# A nanobody against a bacterial anti-sigma factor antagonist

A threonine on one helix of the target, a bacterial anti-sigma factor antagonist, lay at the center of this binding site. Hydrophobic side chains surrounded it, with a lysine next door and glutamates farther back along the helix. The structures and binding outcomes described here all came from computer models of the interface, and none was measured.

Target sequence: MSQGRRRRINVENVGDVAVVTFIDKRILDEQNIQVIGEQLFALVKEEGRKKILLNFDAVEYLSSAALGKLITMNKNVKEVKGQLKLCSIRPEIYEVFEITKLNKVFQIYDDQEQALNDFK

Starting nanobody: QVQLVESGGGLVQAGGSLRLSCAASGYTRSIDIMGWYRQAPGKERELVAGIFSNIPYTYYADSVKGRFTISRDNAKNTVYLQMNSLKPEDTAVYYCAAGILENFRFDYWGQGTQVTVSS

Computed backbone of the complex, before any changes:
Amino acid sequence: MSQGRRRRINVENVGDVAVVTFIDKRILDEQNIQVIGEQLFALVKEEGRKKILLNFDAVEYLSSAALGKLITMNKNVKEVKGQLKLCSIRPEIYEVFEITKLNKVFQIYDDQEQALNDFK
Amino acid sequence: QVQLVESGGGLVQAGGSLRLSCAASGYTRSIDIMGWYRQAPGKERELVAGIFSNIPYTYYADSVKGRFTISRDNAKNTVYLQMNSLKPEDTAVYYCAAGILENFRFDYWGQGTQVTVSS
Repeated sequence: MSQGRRRRINVENVGDVAVVTFIDKRILDEQNIQVIGEQLFALVKEEGRKKILLNFDAVEYLSSAALGKLITMNKNVKEVKGQLKLCSIRPEIYEVFEITKLNKVFQIYDDQEQALNDFK
Repeated sequence: QVQLVESGGGLVQAGGSLRLSCAASGYTRSIDIMGWYRQAPGKERELVAGIFSNIPYTYYADSVKGRFTISRDNAKNTVYLQMNSLKPEDTAVYYCAAGILENFRFDYWGQGTQVTVSS
């Protein structure tokens, strides 16, 4: 199968916050979604990061499988008493969060600056 | 095409319980989400509960949280709504809905089943 993992997220440190951006505009392919999930989870489980911001500026489409990975990530971050924040979600994608009440599960911000200012 | 058939509605005394079923048939492989909505006379259709096909996540309207439980049987393409501690305010036609999240809407609706809670 795969001989190695292709990098699907970029991580930049802003202070003690891991700021994540996504390489893929369309997060649909199940194999890529699995890799994205693994790379996100590693921030918590392998690198011990407790302050994580996911920036969706580049993301034009999310599947339900991708939402599942975000839900798992939120759980992983909560288990270590960390903070997970999301930002820059396009309005058409944000409607999915509203319909499913995920907007009440995640801390969601209009942009990165607002999210960064709210980390404790 | 997806067809949704509700069953299990009826008349029940306040404090009682009912279990609704929604069987999905047709091309169900694309369905990401199923749920229940209700509409009382003179009111807008409102969310009751929803469940993802492949994610362990459920959600509820505040008015039913703790009293109603949504569940699914993927082998039967069926979603259930267990309604406990029923109140007269729960009286409504209950509709099953299904959709694909990528379309950002519920595309398929059942014909509805009446639930009447008497005091």

Residues are numbered sequentially along each chain, not by an antibody scheme. Each round mutated the parent, meaning the best nanobody so far, and was compared with it.

## The CDR3 tip and the CDR2 aromatics

The first round put isoleucine in place of the nanobody's Leu101, which rested on the target's Ser64 and Val96. Introducing it was predicted to leave binding intact, and the parent stayed. Isoleucine touched the same residues, as might be expected of an isomer. A salt bridge also appeared between the nanobody's Asp62 and the target's Lys104, without evident benefit.

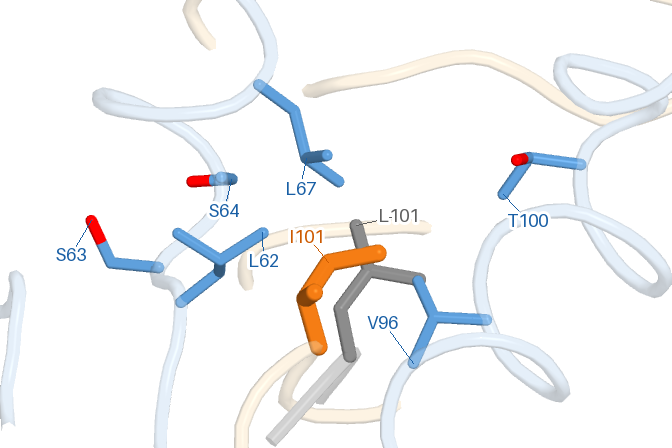
Isoleucine in place of Leu101 near the target's Ser64 and Val96, with the old side chain gray, the new one orange and target residues blue. Here and below, any dashes link polar atoms that lie close in one sampled model; the text counts only contacts that most of the models share.

Round two combined glutamine in place of Asp32 with serine in place of Tyr57. The CDR1 aspartate hydrogen-bonded to the target's Ser64. The tyrosine lay against the target's Ile71, Thr100, Leu102 and Val105 and hydrogen-bonded to the Thr100 backbone. For this variant, predicted binding deteriorated sharply, and no reliable complex emerged. Serine was probably too short to cover that patch, though either mutation could have been responsible.

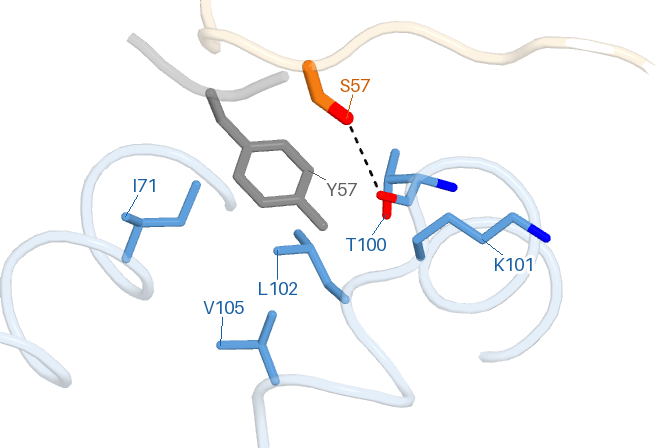
Serine in place of Tyr57, with the target's Ile71, Thr100, Leu102 and Val105.

Next came arginine in place of both Glu102 and Phe104 in CDR3. The glutamate touched the target's Tyr61 and Ser63, and the phenylalanine its Glu92, Ile93 and Val96. The modeled complex bound more tightly than the parent's, so both mutations were carried forward. Arg102 lay against Tyr61, while Arg104 ran along Glu92, Glu95 and Val96 and formed a salt bridge with Glu95. A long, positively charged side chain plausibly suited this acidic helix, but the two contributions were not separated.

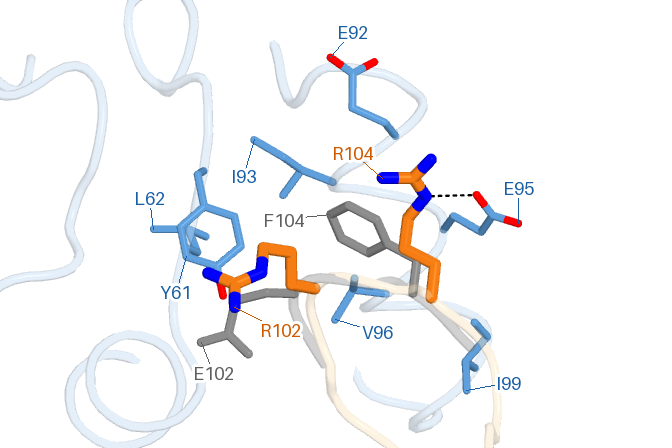
Arginine in place of Phe104 and Glu102, with the target's Tyr61, Glu92, Glu95 and Val96.

Round four placed tyrosine at Phe52, which contacted the target's Ser64, Leu67 and Thr100, and asparagine at Tyr59, which contacted its Thr100 and Lys101. Applied to the parent, the pair strongly disfavored predicted binding and left the pose uncertain. The added hydroxyl may have crowded the interface, or the lost ring may have left Lys101 uncovered.

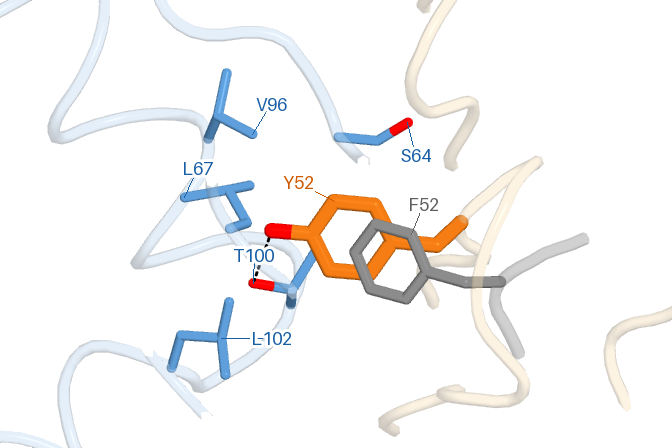
Tyrosine in place of Phe52, with the target's Ser64, Leu67 and Thr100.

## Around the target's Val96 and Thr100

Isoleucine in place of Leu101 returned in round five, now in the parent with the two new arginines, where leucine still touched the target's Ser64 and Val96. The variant showed improved binding in the model and became the parent. Isoleucine kept those contacts and also reached Ile99 and Thr100. The altered neighbors may have positioned the loop to use its branched shape, so a mutation that was neutral in one background could help in another.

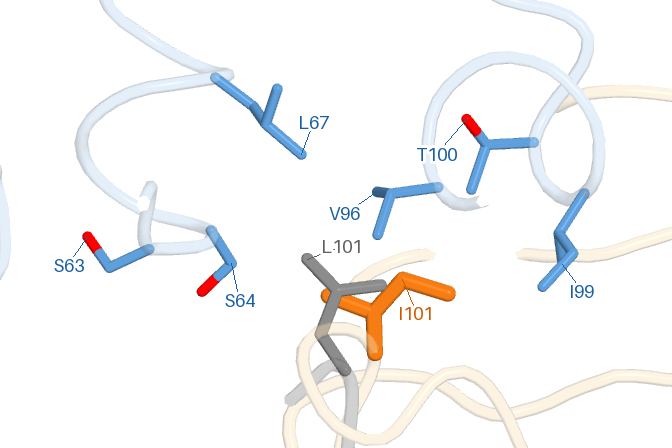
Isoleucine in place of Leu101, with the target's Ser64, Val96, Ile99 and Thr100.

Round six paired leucine in place of Ile101 with aspartate in place of Arg102, which by then leaned on the target's Leu28. Introducing them was predicted to lower binding. Leucine gave up isoleucine's contacts with Ile99 and Thr100, and aspartate hydrogen-bonded to Tyr61 instead of reaching Leu28. The new bond apparently did not repay the lost packing.

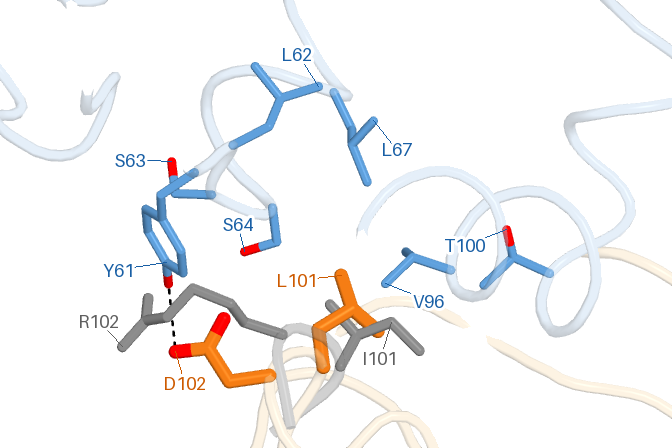
Leucine in place of Ile101 and aspartate in place of Arg102, with the target's Tyr61, Val96 and Thr100.

Round seven put phenylalanine in place of Tyr57, the ring that covered the target's Ile71 and Leu102 and bonded to its Thr100 backbone. For this variant, computed binding fell steeply, with no dependable pose. Only a hydroxyl had been removed, which suggested that the backbone hydrogen bond anchored the ring and that hydrophobic bulk alone was insufficient.

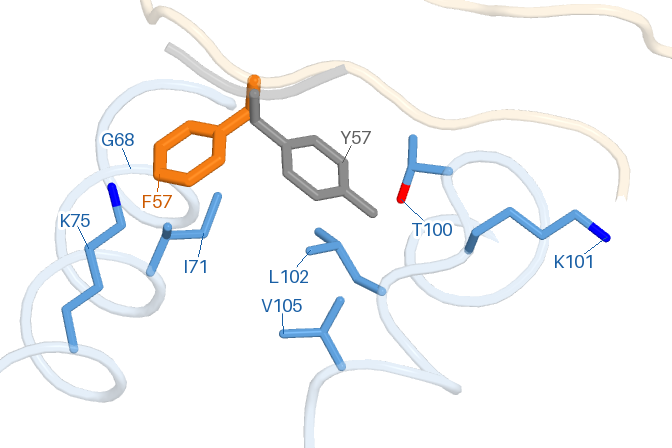
Phenylalanine in place of Tyr57, laid onto the parent's pose, with the target's Ile71, Thr100 and Leu102.

Threonine in place of Asp32 and glutamine in place of Phe52 followed. Both original residues met the target's Ser64, and the ring also touched Leu67 and Thr100. The complex was predicted to bind far less tightly than the parent's and could not be placed with confidence. A flexible amide was probably a poor substitute for a flat nonpolar face, although the threonine may have contributed.

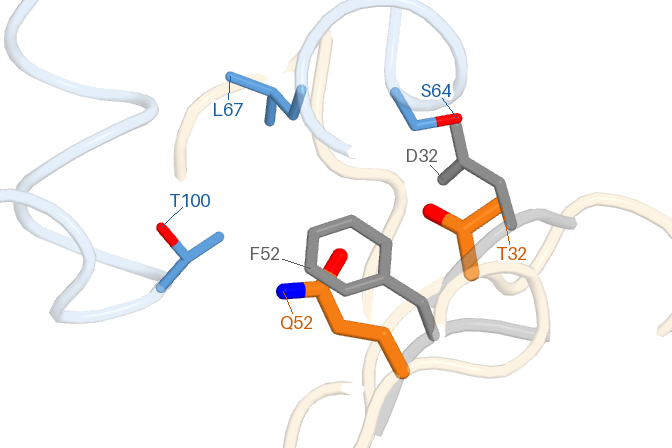
Glutamine in place of Phe52 and threonine in place of Asp32, with the target's Ser64, Leu67 and Thr100.

## CDR3 beside the target's loops

Round nine put valine in place of Ile101, which spanned the target's Ser64, Val96, Ile99 and Thr100, and proline in place of Arg102, which touched its Leu28. Applied to the parent, these disfavored modeled binding. Valine only grazed Tyr61, and proline rested on it. The nanobody's Arg104 moved from the glutamates to the target's Ser63 and Leu62 backbone, its Arg105 paired with Glu95, and its Asp32 lost packing against Ser64. A shorter side chain and a constrained backbone seemed to have rearranged the loop.

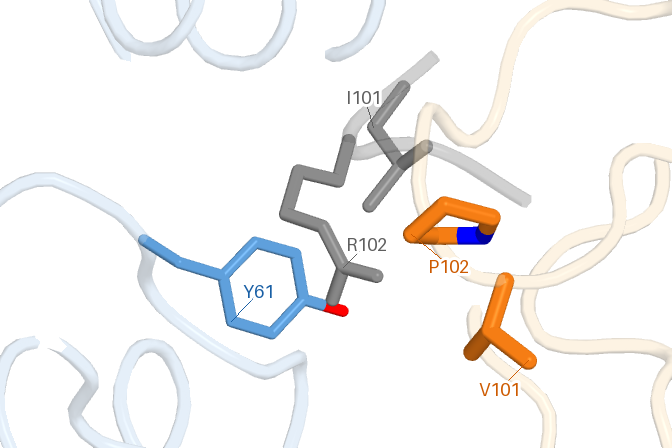
Valine in place of Ile101 and proline in place of Arg102 near the target's Tyr61, with the parent laid onto the new pose.

Round ten changed the same residues, with the same starting contacts, to leucine in place of Ile101 and phenylalanine in place of Arg102. The variant showed reduced predicted binding. Leucine missed the target's Ile99, phenylalanine settled on Tyr61 instead of Leu28, and the nanobody's Tyr57 lost Val105. An aromatic contact with Tyr61 apparently could not offset these losses.

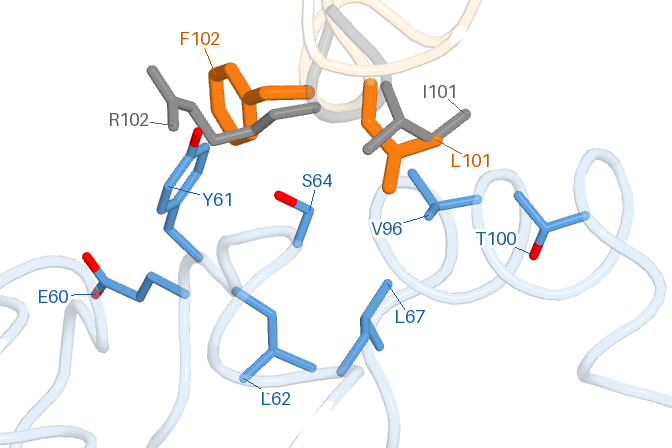
Leucine in place of Ile101 and phenylalanine in place of Arg102, with the target's Tyr61, Val96 and Thr100.

## The Ser64 helix and the edges of the site

Round eleven brought histidine in place of Asp32 and asparagine in place of Tyr57, residues that hydrogen-bonded to the target's Ser64 and Thr100 backbone, respectively. Introducing them was predicted to lower binding greatly, and no convincing pose remained. Both newcomers could form hydrogen bonds, but probably not with the original geometry, and asparagine lacked tyrosine's reach and ring.

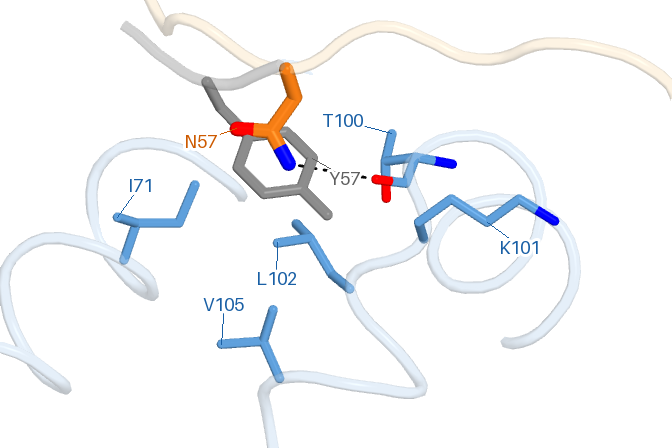
Asparagine in place of Tyr57, with the target's Ile71, Thr100, Leu102 and Val105.

Round twelve put valine in place of Ile33, which only brushed the target's Thr100, and leucine in place of Ser53, which had no lasting target contact. For this variant, predicted binding improved, and it became the parent. Neither new residue steadily touched the target, while the nanobody's Tyr57 lost Val105 and its Ile101 lost Ile99. The contacts did not explain the gain, though an effect on loop shape was possible.

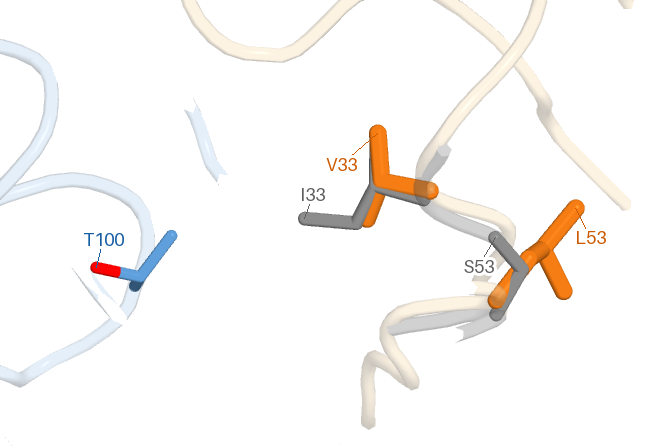
Valine in place of Ile33 and leucine in place of Ser53, with the target's Thr100.

Leucine in place of Ile101, now resting on the target's Val96 and Thr100, was then combined with glutamine in place of Asp107, which made no steady target contact. The modeled complex bound much less tightly than the parent's. Leucine kept the same partners, glutamine found none, and contact with the target's Leu67 passed from the nanobody's Ile55 to its Phe52. Such small shifts did not account for so large a drop.

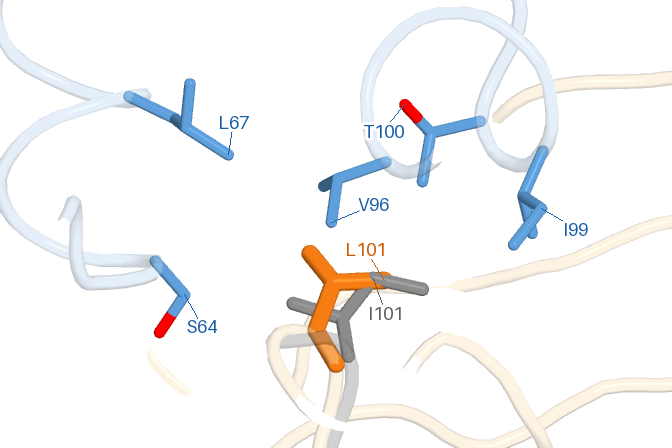
Leucine in place of Ile101, with the target's Leu67, Val96 and Thr100.

Round fourteen used threonine in place of Asp32, the partner of the target's Ser64, and valine in place of Ile55, which lay on its Leu67 and Gly68. Applied to the parent, the pair disfavored computed binding. Threonine kept the Ser64 hydrogen bond and touched Ala65, valine met Gly68 and Ile71, and the nanobody's Phe52 gained Leu67, Gly68 and Ile71. However, its Asn54 lost a hydrogen bond to Ser64, and its Tyr57 and Ile101 no longer packed against Thr100. The nanobody seemed to have slid away from the center of the site.

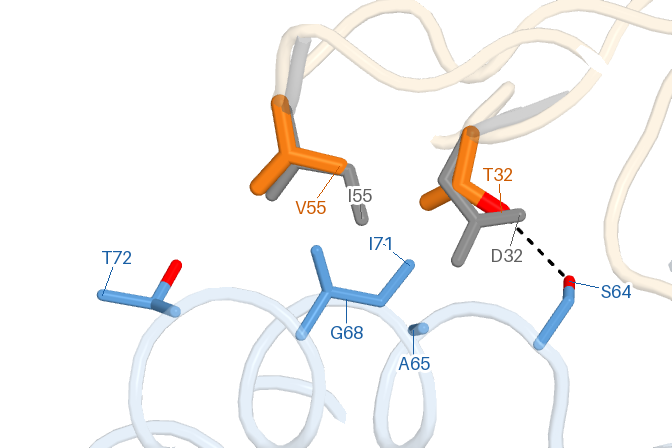
Valine in place of Ile55 and threonine in place of Asp32, with the target's Ser64, Ala65, Gly68 and Ile71 and the parent laid onto the new pose.

## The acidic helix and the target's Lys101

Round fifteen put leucine in place of Tyr59, which lay against the target's Thr100 and Lys101. The variant showed greatly reduced binding in the prediction, with no trustworthy pose. Because this mutation stood alone, it suggested that a merely hydrophobic residue was inadequate. A tyrosine ring can lie flat along a lysine side chain, although its hydroxyl may also have mattered.

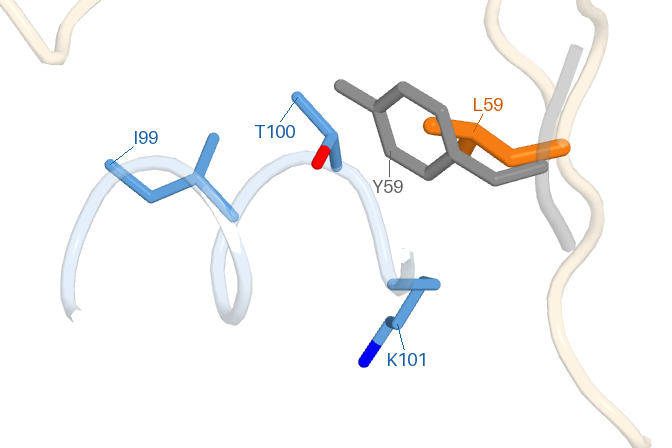
Leucine in place of Tyr59, with the target's Ile99, Thr100 and Lys101.

Leucine in place of Arg104 came next. The arginine stretched across the target's Glu92, Glu95, Val96 and Ile99 and formed the Glu95 salt bridge. Introducing leucine was predicted to lower binding. It retained contact with Glu95 and Val96 but lost the rest, including the salt bridge, so both charge and length probably counted.

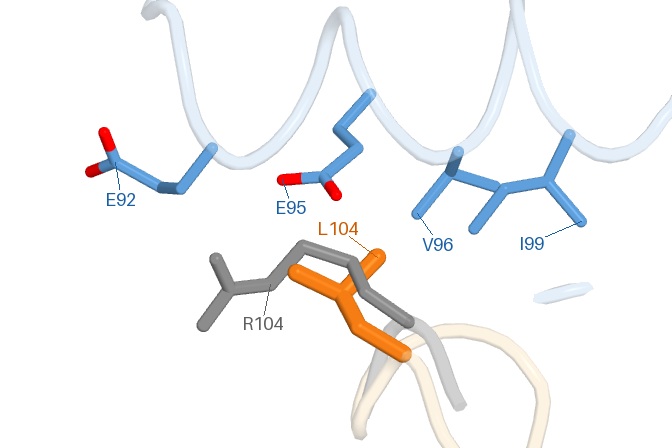
Leucine in place of Arg104, with the target's Glu92, Glu95, Val96 and Ile99.

Round seventeen placed glycine at Arg102, which touched the target's Leu28, and threonine at Arg104, which lined the acidic helix. For this variant, predicted binding deteriorated severely. Glycine scarcely met the target's Leu62, and threonine only skimmed the helix. The nanobody's Ile55, Tyr57 and Ile101 also lost their packing against Leu67, Thr100 and Val96, respectively. Removing both long side chains appeared to loosen the interface well beyond CDR3.

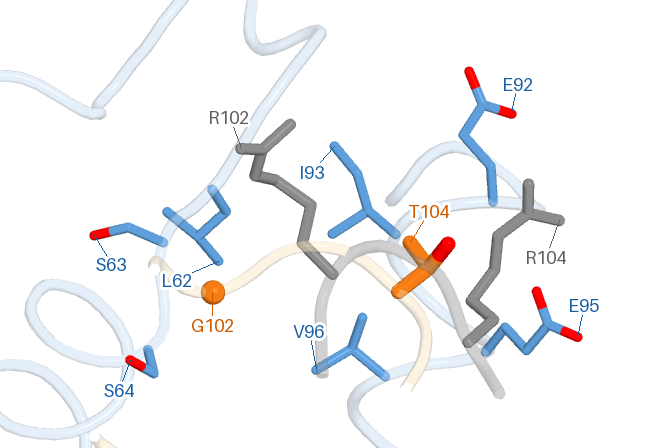
Threonine in place of Arg104 and glycine in place of Arg102, with the target's Leu62, Glu92, Glu95 and Val96.

Round eighteen combined threonine in place of Tyr59, the contact for the target's Thr100 and Lys101, with tryptophan in place of Phe106, which grazed its Ile99. The complex was predicted to bind far less tightly than the parent's, and its pose was unresolved. Loss of the tyrosine could have sufficed, as in round fifteen, so little could be concluded about tryptophan.

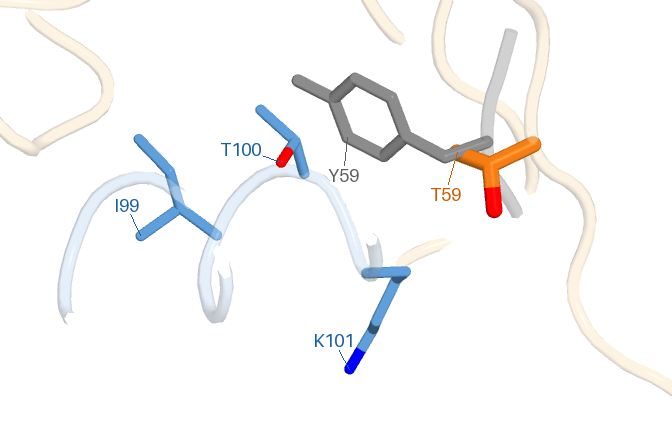
Threonine in place of Tyr59, with the target's Ile99, Thr100 and Lys101.

Round nineteen paired valine in place of Phe52 with threonine in place of Tyr59. Both rings pressed on the target's Thr100, the first also on Ser64 and the second on Lys101. Applied to the parent, the mutations heavily disfavored modeled binding and gave no credible pose. Two small branched residues probably left too much of this surface uncovered.

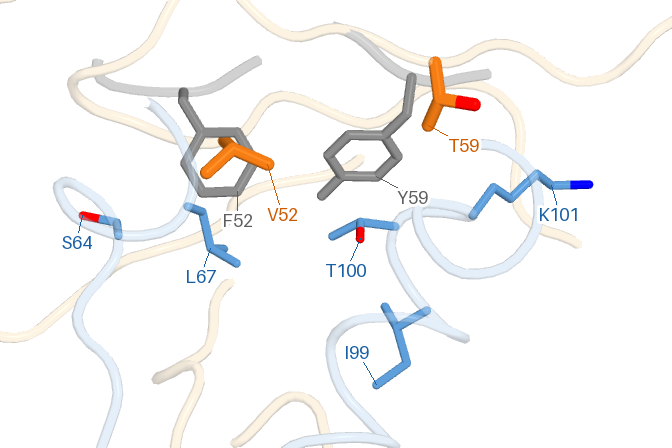
Valine in place of Phe52 and threonine in place of Tyr59, with the target's Ser64, Thr100 and Lys101.

## The interface as a whole

The best design was the parent from round twelve, carrying Val33, Leu53, Ile101, Arg102 and Arg104. It was predicted to bind far better than the starting nanobody, with a confidently modeled interface.

Final nanobody: QVQLVESGGGLVQAGGSLRLSCAASGYTRSIDVMGWYRQAPGKERELVAGIFLNIPYTYYADSVKGRFTISRDNAKNTVYLQMNSLKPEDTAVYYCAAGIIRNRRFDYWGQGTQVTVSS

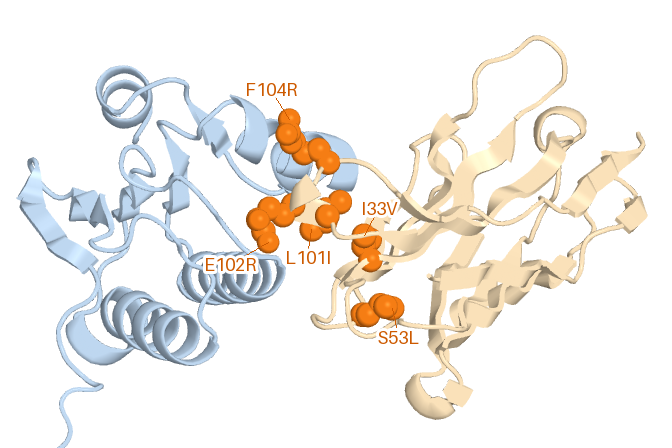
The final complex, with the target pale blue, the nanobody pale orange and side chains that differ from the start as orange spheres.

The predictions favored aromatic rings gathered around the target's Thr100. The clearest needs were the nanobody's Tyr57, with a hydroxyl able to reach the target backbone, and Tyr59, alongside the target's Lys101. Its Phe52 and Asp32 also looked worth keeping, though neither was mutated alone. Asp32 and Asn54 supplied hydrogen bonds to the target's Ser64, while Ile55 covered its Leu67 and Gly68.

In CDR3, the models preferred isoleucine at position 101 against the target's Val96 and Thr100, once the arginines were present, and a long, positive side chain at 104 to pair with the target's Glu95. Arg102 near the target's Leu28, and Val33 and Leu53 away from direct contact, were supported only in combination with other mutations. The changes to avoid, by these predictions, were replacing either contacting CDR2 tyrosine, shortening or neutralizing Arg104, and gaining peripheral contacts at the expense of packing around Thr100.